Designing a minibinder for a Maritimibacter transcriptional regulator

The target was a putative transcriptional regulator from Maritimibacter, or possibly one domain of it. Its binding site was a mostly helical surface, where methionine, leucine and alanine side chains lay among arginines and other polar residues.

The target sequence: MDHAGKVAGNITRDLFDAAEIGADWTNRLVDCLCQFLNYAMPLVTPPEAPDARLAAAMAMARDRLDDPDLRLNDLAQAAGISARNLNALFAHTGQTPMRWLMNERLAAVARDLADDSAATGTPRQISNIAEARGFRDPAHLSTAFRLRFGMSPREYRAQRQARCQHPQDFPRTGP

The starting design, a minibinder of 78 residues: SEEENDRLLELAMAAFKAEGVSKERLQDAYFQAMFEAGEEGADLSSEERMARVYAKLMGKPPRSKKELMEFLEEAERR

Structure prediction before any mutation:
């Protein structure tokens, strides 16, 4: 979501995709409610719910994106349930756990590439980004990224740099 | 090489689209094949990766590198 930055804060986009992304919308809402309750601090600790189990699996996966050997059983263990039950929870999101995980890795790579486009200095090597996000080699990243975004990571970074339209005349500061 | 991977992927997208395979199904097959290769500790070439993708989508491995390449290149030759 291009939340506040887009202002189009176009809640209707998410609602009008409801048939396909209704489960995704619900998961986002639960995450927001959990964060709000944590800020309120005087609230009763909520009982463990299926959405909390899904959130635990997702949080663990995000902390271990650099691990190329992360498996379905690892996500299930983080959620405190069997792999079968984890698959059922993910069905509400419209994705399998492994597709979700790969999409999370690819989204992190896209953010890394966008950060490099905006930064002064030499952009990171694609191979280093691949390793940092759990890809065994740059060719694996390139193929997966092109399948997801329709272009290579290098092309994506170049496109983002052109959109930036801010020449970087400052001395290099490193990555 | 990355150029070889890009070429094979472009061929695969066209060939499997001609077979009625959605982009999502191709993506799932690729992710699953690469996850399995990682569990095996296999260091696959671009062609070996695509052969595994072919096997998952077609139900059997290609009989040879030549059969794989003929399949991949067929859609481009319209």
């Amino acid at each position: 979501m291009d939340h506040a930055g887009k202002v189009a804060g176009n809640i209707t986009r998410d609602l009008f995709d409801a048939a396909e992304i209704g489960a995704d919308w619900t998961n986002r809402l639960v995450d927001c409610l959990c964060q709000f309750l944590n800020y309120a601090m005087p609230l009763v600790t909520p009982p463990e719910a299926p959405d909390a189990r899904l959130a635990a699996a997702m949080a663990m996966a995000r902390d271990r994106l650099d691990d190329p050997d992360l498996r379905l059983n690892d996500l299930a263990q983080a959620a405190g349930i069997s792999a079968r039950n984890l698959n059922a929870l993910f069905a509400h999101t419209g994705q399998t756990p492994m597709r979700w995980l790969m999409n999370e890795r690819l989204a992190a790579v896209a953010r890394d590439l966008a950060d490099d486009s905006a930064a002064t200095g030499t952009p990171r090597q694609i191979s280093n980004i691949a390793e940092a996000r759990g890809f065994r080699d740059p060719a694996h990243l390139s193929t997966a990224f092109r399948l997801r975004f329709g272009m290579s990571p290098r092309e994506y970074r170049a496109q983002r740099q052109a959109r930036c339209q801010h020449p970087q005349d400052f001395p290099r500061t490193g990555p | 090489s990355e150029e070889e991977n890009d070429r094979l992927l472009e061929l695969a997208m066209a060939a499997f689209k001609a077979e009625g395979v959605s982009k999502e199904r191709l993506q799932d097959a690729y992710f699953q094949a690469m996850f399995e290769a990682g569990e095996e500790g296999a260091d696959l070439s671009s062609e070996e990766r695509m052969a595994r993708v072919y096997a998952k989508l077609m139900g059997k491995p290609p009989r040879s590198k030549k059969e794989l390449m003929e399949f991949l290149e067929e859609a481009e030759r319209r």

All the structures and outcomes described here were predicted by a structural model, and though plausible, they have not been checked by experiment.

At the start, the binder's first helix lay against the target between Ala139 and Leu147. Its second helix shared that surface and extended to target Met98, Arg99, Met102 and Arg71. A script chose the mutations, and each mutant was made from, and compared with, the best design so far, which we will call the reference.

1. The Y30R mutant came out far behind in the prediction. Tyr30, in the binder's second helix, had rested against target His140, Thr143, Ala144 and Leu147, and with arginine there the model found no reliable binding arrangement. A flexible, charged side chain was probably a poor substitute for an aromatic ring on this partly nonpolar patch.

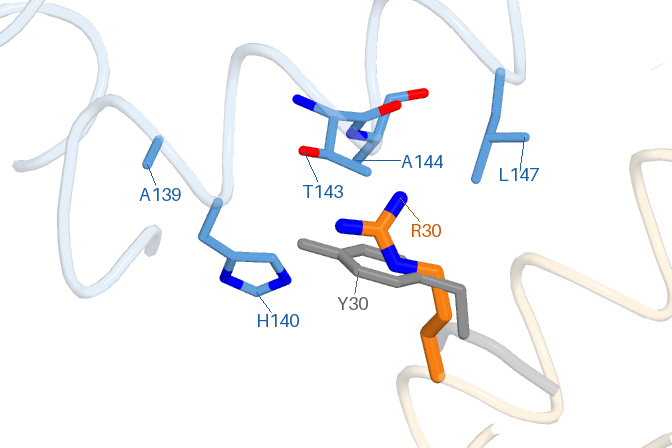
Y30R is shown near target His140, Thr143, Ala144 and Leu147, with the old side chain in gray, the new one in orange and the target's residues in blue. These views use one predicted model apiece and draw its polar contacts as dashes; the text follows the consensus of the predictions, so the two can differ.

2. M13R and F31W together were predicted to be severely damaging. Binder Met13 had touched target Leu147, and binder Phe31 had touched target Met102 and Ala144, but the mutant could not be placed with confidence. A charge beside the leucine or an oversized ring could each have been responsible, and the pair did not tell us which.

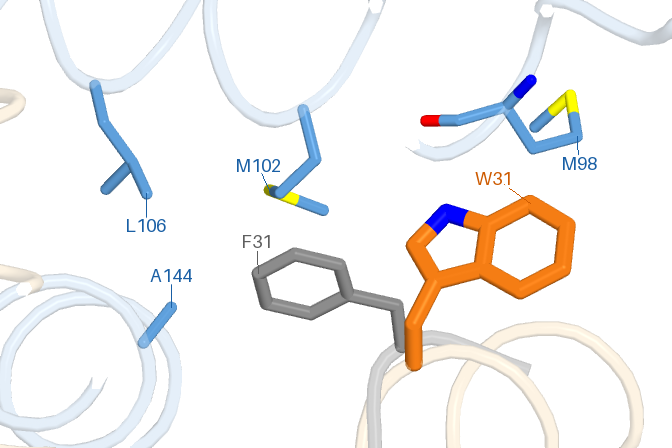
F31W is shown with target Met98, Met102, Leu106 and Ala144.

3. Combining F35L with E39Q left the mutant far behind the reference. Binder Phe35 had lain against target Arg71 and Met98, while Glu39, in the binder loop that followed, formed a salt bridge with the same arginine. No dependable complex emerged, perhaps because two contacts with Arg71 were disturbed at once.

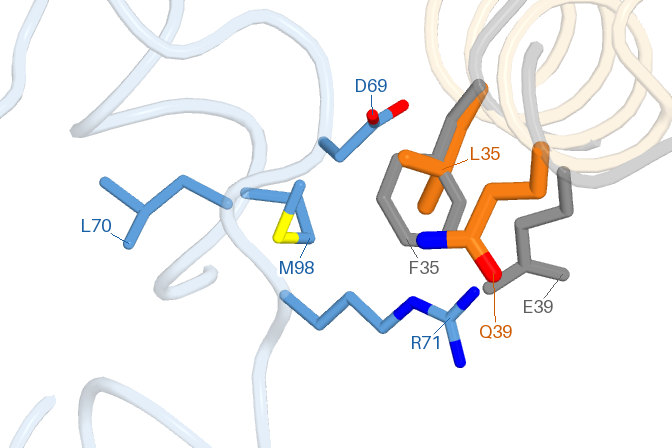
F35L and E39Q appear beside target Asp69, Leu70, Arg71 and Met98.

4. D6M was predicted to be damaging. In the binder's first helix, Asp6 had made a hydrogen bond to target Ser142 and a salt bridge to target Arg146. Methionine had no charge or comparable polar group to offer, which may explain why the binder's placement became uncertain.

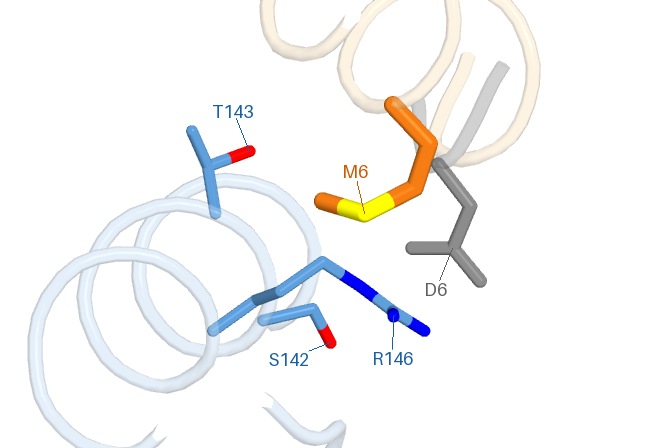
D6M is shown with target Ser142, Thr143 and Arg146.

5. D6E also came out behind. Glutamate kept the negative charge that had paired with target Arg146, yet the model again gave no trustworthy arrangement. Charge alone was apparently not enough in this reference, and the shorter reach of aspartate may have better suited target Ser142 and Arg146.

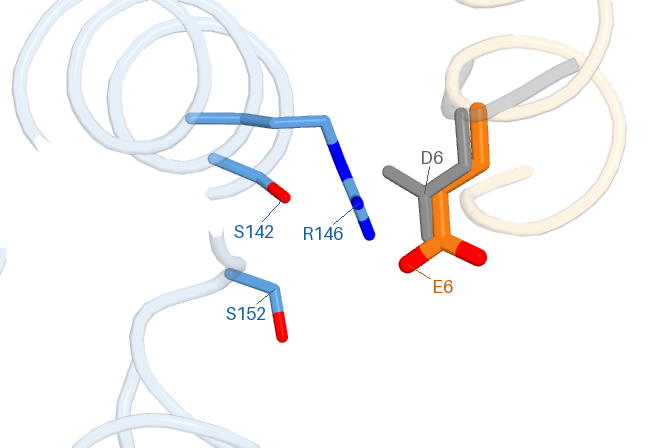
D6E is shown with target Ser142, Arg146 and Ser152.

6. With E39K, the mutant fell far behind in the prediction. The mutation put a positive charge in the binder loop where glutamate had paired with target Arg71, and no convincing complex remained. An attraction had plausibly become a repulsion.

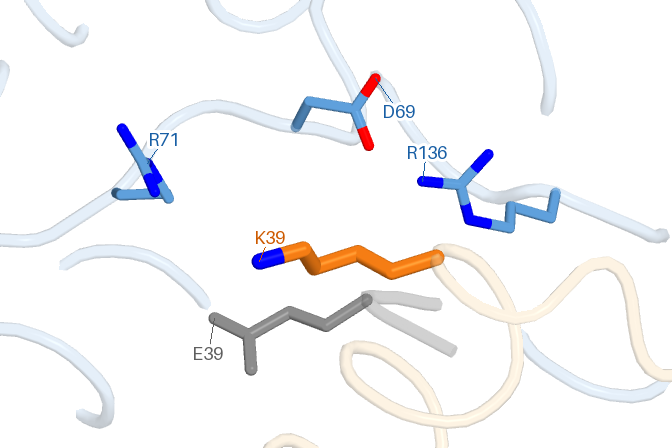
E39K appears among target Asp69, Arg71 and Arg136.

7. L9V was predicted to be tolerated, finishing about level with the reference, which stayed in place. Valine, in the binder's first helix, touched target Thr143, Arg146 and Leu147 as leucine had. The binder shifted, gaining hydrogen bonds from its Gln27 to the backbone of target Leu147 and from its Tyr30 to target His140, while its Phe35 lost contact with target Arg71. These changes may have roughly cancelled.

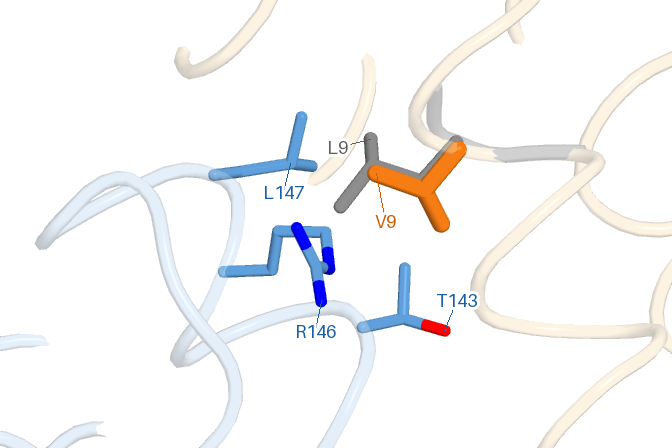
L9V is shown with target Thr143, Arg146 and Leu147.

8. F35L on its own was predicted to be strongly damaging. Without the ring that had met target Arg71 and Met98, the binder had no well-defined position. This mutation was therefore sufficient for a loss like that of the third mutant, although the effect of E39Q remained unknown. An aromatic face can interact favorably with arginine's charged group, and leucine probably offered no equivalent.

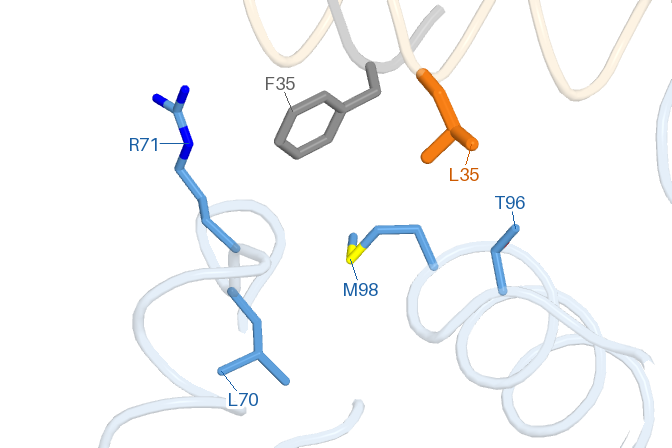
F35L appears beside target Leu70, Arg71, Thr96 and Met98.

9. F31Y came out ahead in the prediction and became the reference. The ring, in the binder's second helix, kept its contacts with target Met102 and Ala144 and added target Met98 and Arg99. A hydroxyl may have suited this border between nonpolar and charged residues. The broader packing seemingly outweighed three losses: binder Asp6's hydrogen bond to target Ser142, binder Tyr30's contact with target His140, and binder Arg49's salt bridge to target Asp137.

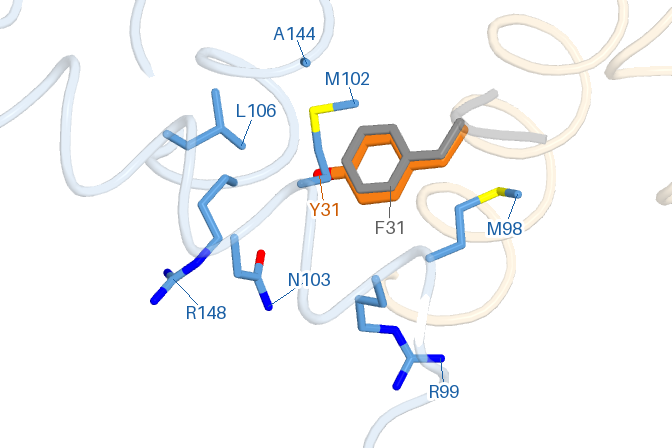
F31Y is shown with target Met98, Arg99, Met102 and Ala144.

10. E2Q put the mutant behind the new reference. Glu2, near the start of the binder's first helix, had formed a salt bridge with target Arg154, whereas glutamine only grazed target Ser142. Because the two side chains are similar in size, the missing charge was the likely cause.

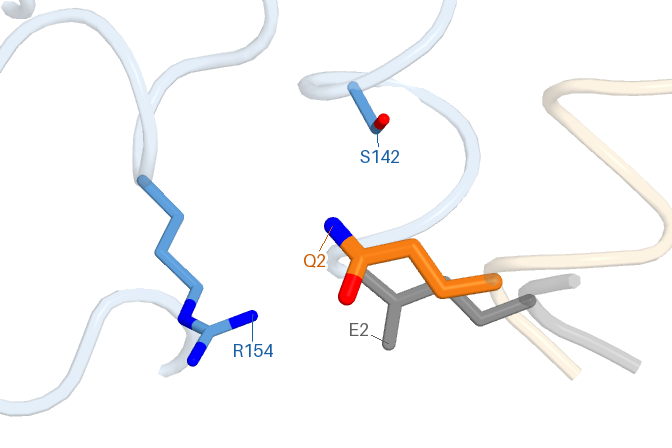
E2Q is shown with target Ser142 and Arg154.

11. A42P was predicted to be advantageous and was carried forward with F31Y. Ala42, in a binder loop, had made no lasting contact with the target, but proline settled against target Arg136 and Asp137. Binder Tyr30 gained packing and a hydrogen bond with target His140, while binder Arg49 left that histidine and recovered its salt bridge to target Asp137. Proline may have helped both by adding contact surface and by stiffening the loop.

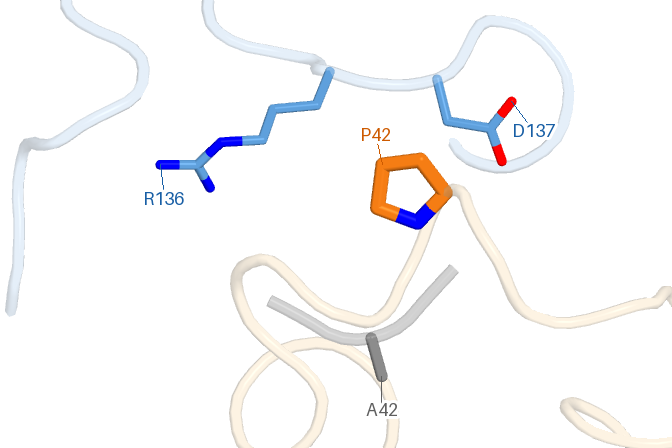
A42P appears beside target Arg136 and Asp137.

12. The mutant carrying K23D and G38D came out behind. Lys23, in the binder's second helix, had donated a hydrogen bond to the backbone of target Leu147, and aspartate there made no persistent contact. In the binder loop, Asp38 leaned on target Arg136, which glycine had only brushed. Some packing was gained elsewhere, but binder Tyr30 lost its hold on target His140 and Ala144. Those losses may have dominated, though neither mutation could be blamed individually.

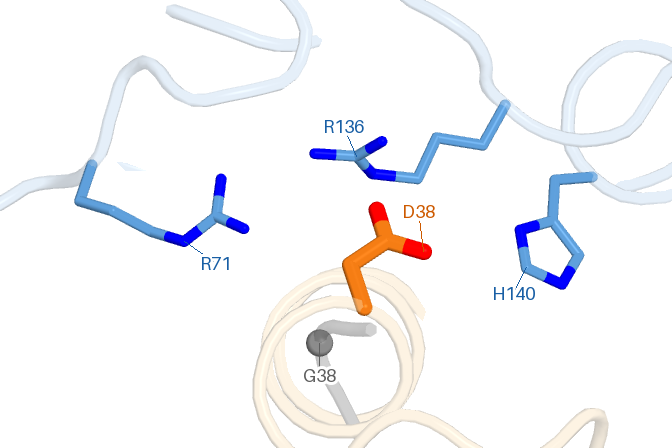
G38D is shown with target Arg71, Arg136 and His140.

13. For Y31Q with R49T, the prediction was one of severe damage. Binder Tyr31 had covered target Met98, Arg99, Met102 and Ala144, and Arg49, in the binder's third helix, had paired with target Asp137. The model could no longer settle on a complex, which might have reflected the missing ring, the missing charge or both.

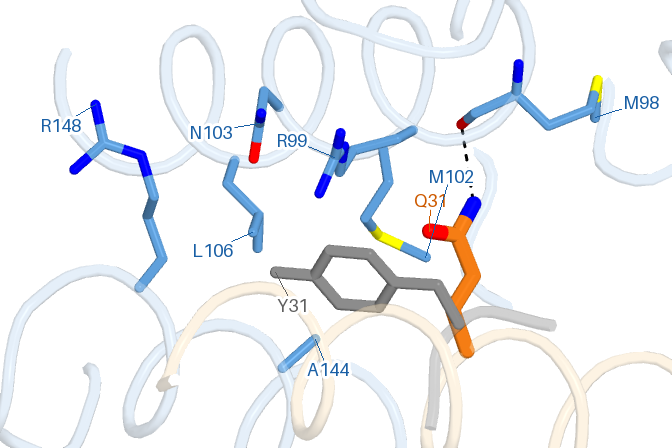
Y31Q is shown with target Met98, Arg99, Met102 and Ala144.

14. L9A came out ahead and joined the reference. Binder Leu9 had pressed against target Thr143, Arg146 and Leu147, while alanine only skimmed the first two. Its neighbors in the helix gained contacts, Asn5 with target Ala139, and Glu10 and Met13 with target Arg146, although binder Gln27 lost its hydrogen bond to the target backbone. Alanine perhaps let the helix sit more snugly, where the smaller reduction to valine had brought no net benefit in an earlier reference.

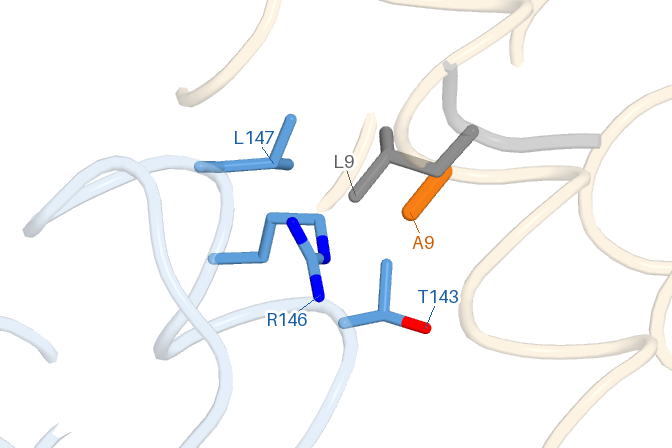
L9A is shown with target Thr143, Arg146 and Leu147.

15. Together, F35D and D43K were predicted to be advantageous, and both were kept. Binder Asp35 preserved phenylalanine's contact with target Met98 and replaced its packing against target Arg71 with a salt bridge and a hydrogen bond involving the backbone. Position 43, in the binder loop, had no stable target contact before or after. The contacts suggested that aspartate, unlike leucine, supplied another way to engage the arginine, but neither mutation was tested alone, so the gain belonged to the pair.

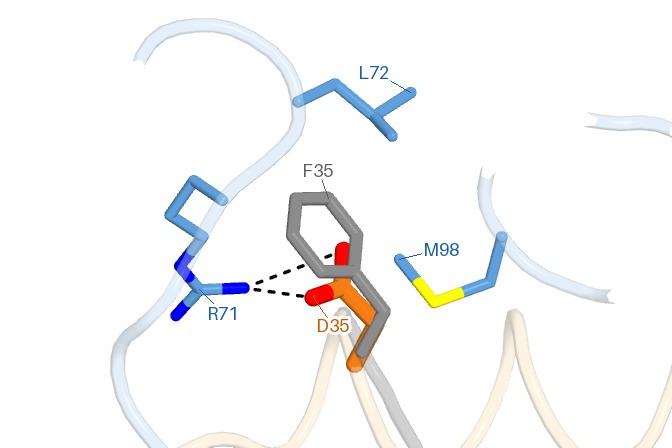
F35D appears beside target Arg71, Leu72 and Met98.

16. N5K with Y30M came out far behind in the prediction. Binder Asn5 had made hydrogen bonds to target Thr143 and the backbone of target Ala139. Binder Tyr30 had hydrogen-bonded to both the side chain and the backbone of target His140, while covering target Thr143, Ala144 and Leu147. The mutant had no reliable placement, possibly because lysine fitted poorly into asparagine's space, because methionine lacked the ring and hydroxyl, or both.

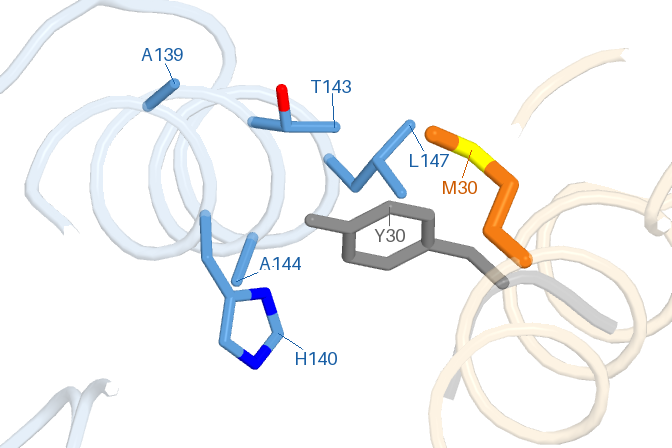
Y30M is shown with target His140, Thr143, Ala144 and Leu147.

The best design overall was the fifteenth mutant, which carried L9A, F31Y, F35D, A42P and D43K. It came out far ahead of the starting design in the prediction, with a confidently modelled interface.

Its sequence: SEEENDRLAELAMAAFKAEGVSKERLQDAYYQAMDEAGEEGPKLSSEERMARVYAKLMGKPPRSKKELMEFLEEAERR

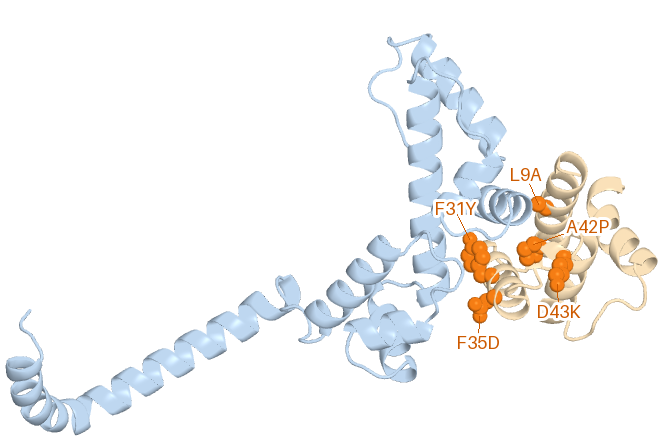
The whole final complex is shown with the target in pale blue, the binder in pale orange and the side chains that differ from the start as orange spheres.

So what did this target want from a binder? At the center, the predictions favored two tyrosines on the binder's second helix. Tyr30 combined packing on target Thr143, Ala144 and Leu147 with hydrogen bonds to target His140, and Tyr31 spanned target Met98, Arg99, Met102 and Ala144. Binder Met13, Leu26 and Met34 supplied nonpolar contacts around them. The predictions also favored a small side chain at binder position 9 and proline at position 42, against target Arg136 and Asp137.

Around that center, the favored design met the target's arginines with acidic side chains. Binder Glu2, Glu10, Asp28 and Asp35 paired with target Arg154, Arg146, Arg99 and Arg71, respectively. Binder Arg49 answered target Asp137, and binder Asn5 and Lys23 made hydrogen bonds to the target backbone. Some preferences may have depended on context: binder Asp6 and Glu39 were sensitive to mutation in the starting design, yet by the end Asp6 was no longer among the contacts and Glu39 sat near the like charge of target Asp69.

The predictions argued against arginine at binder position 30, leucine at position 35, and removing or reversing a charge that held a target arginine. Every mutant that gave up the ring at position 30 or 31 fell far behind, though most carried a second mutation. Nor was extra negative charge a general recipe, as the paired aspartates at positions 23 and 38 showed. The predictions favored acids placed where they could form salt bridges while both tyrosines stayed seated.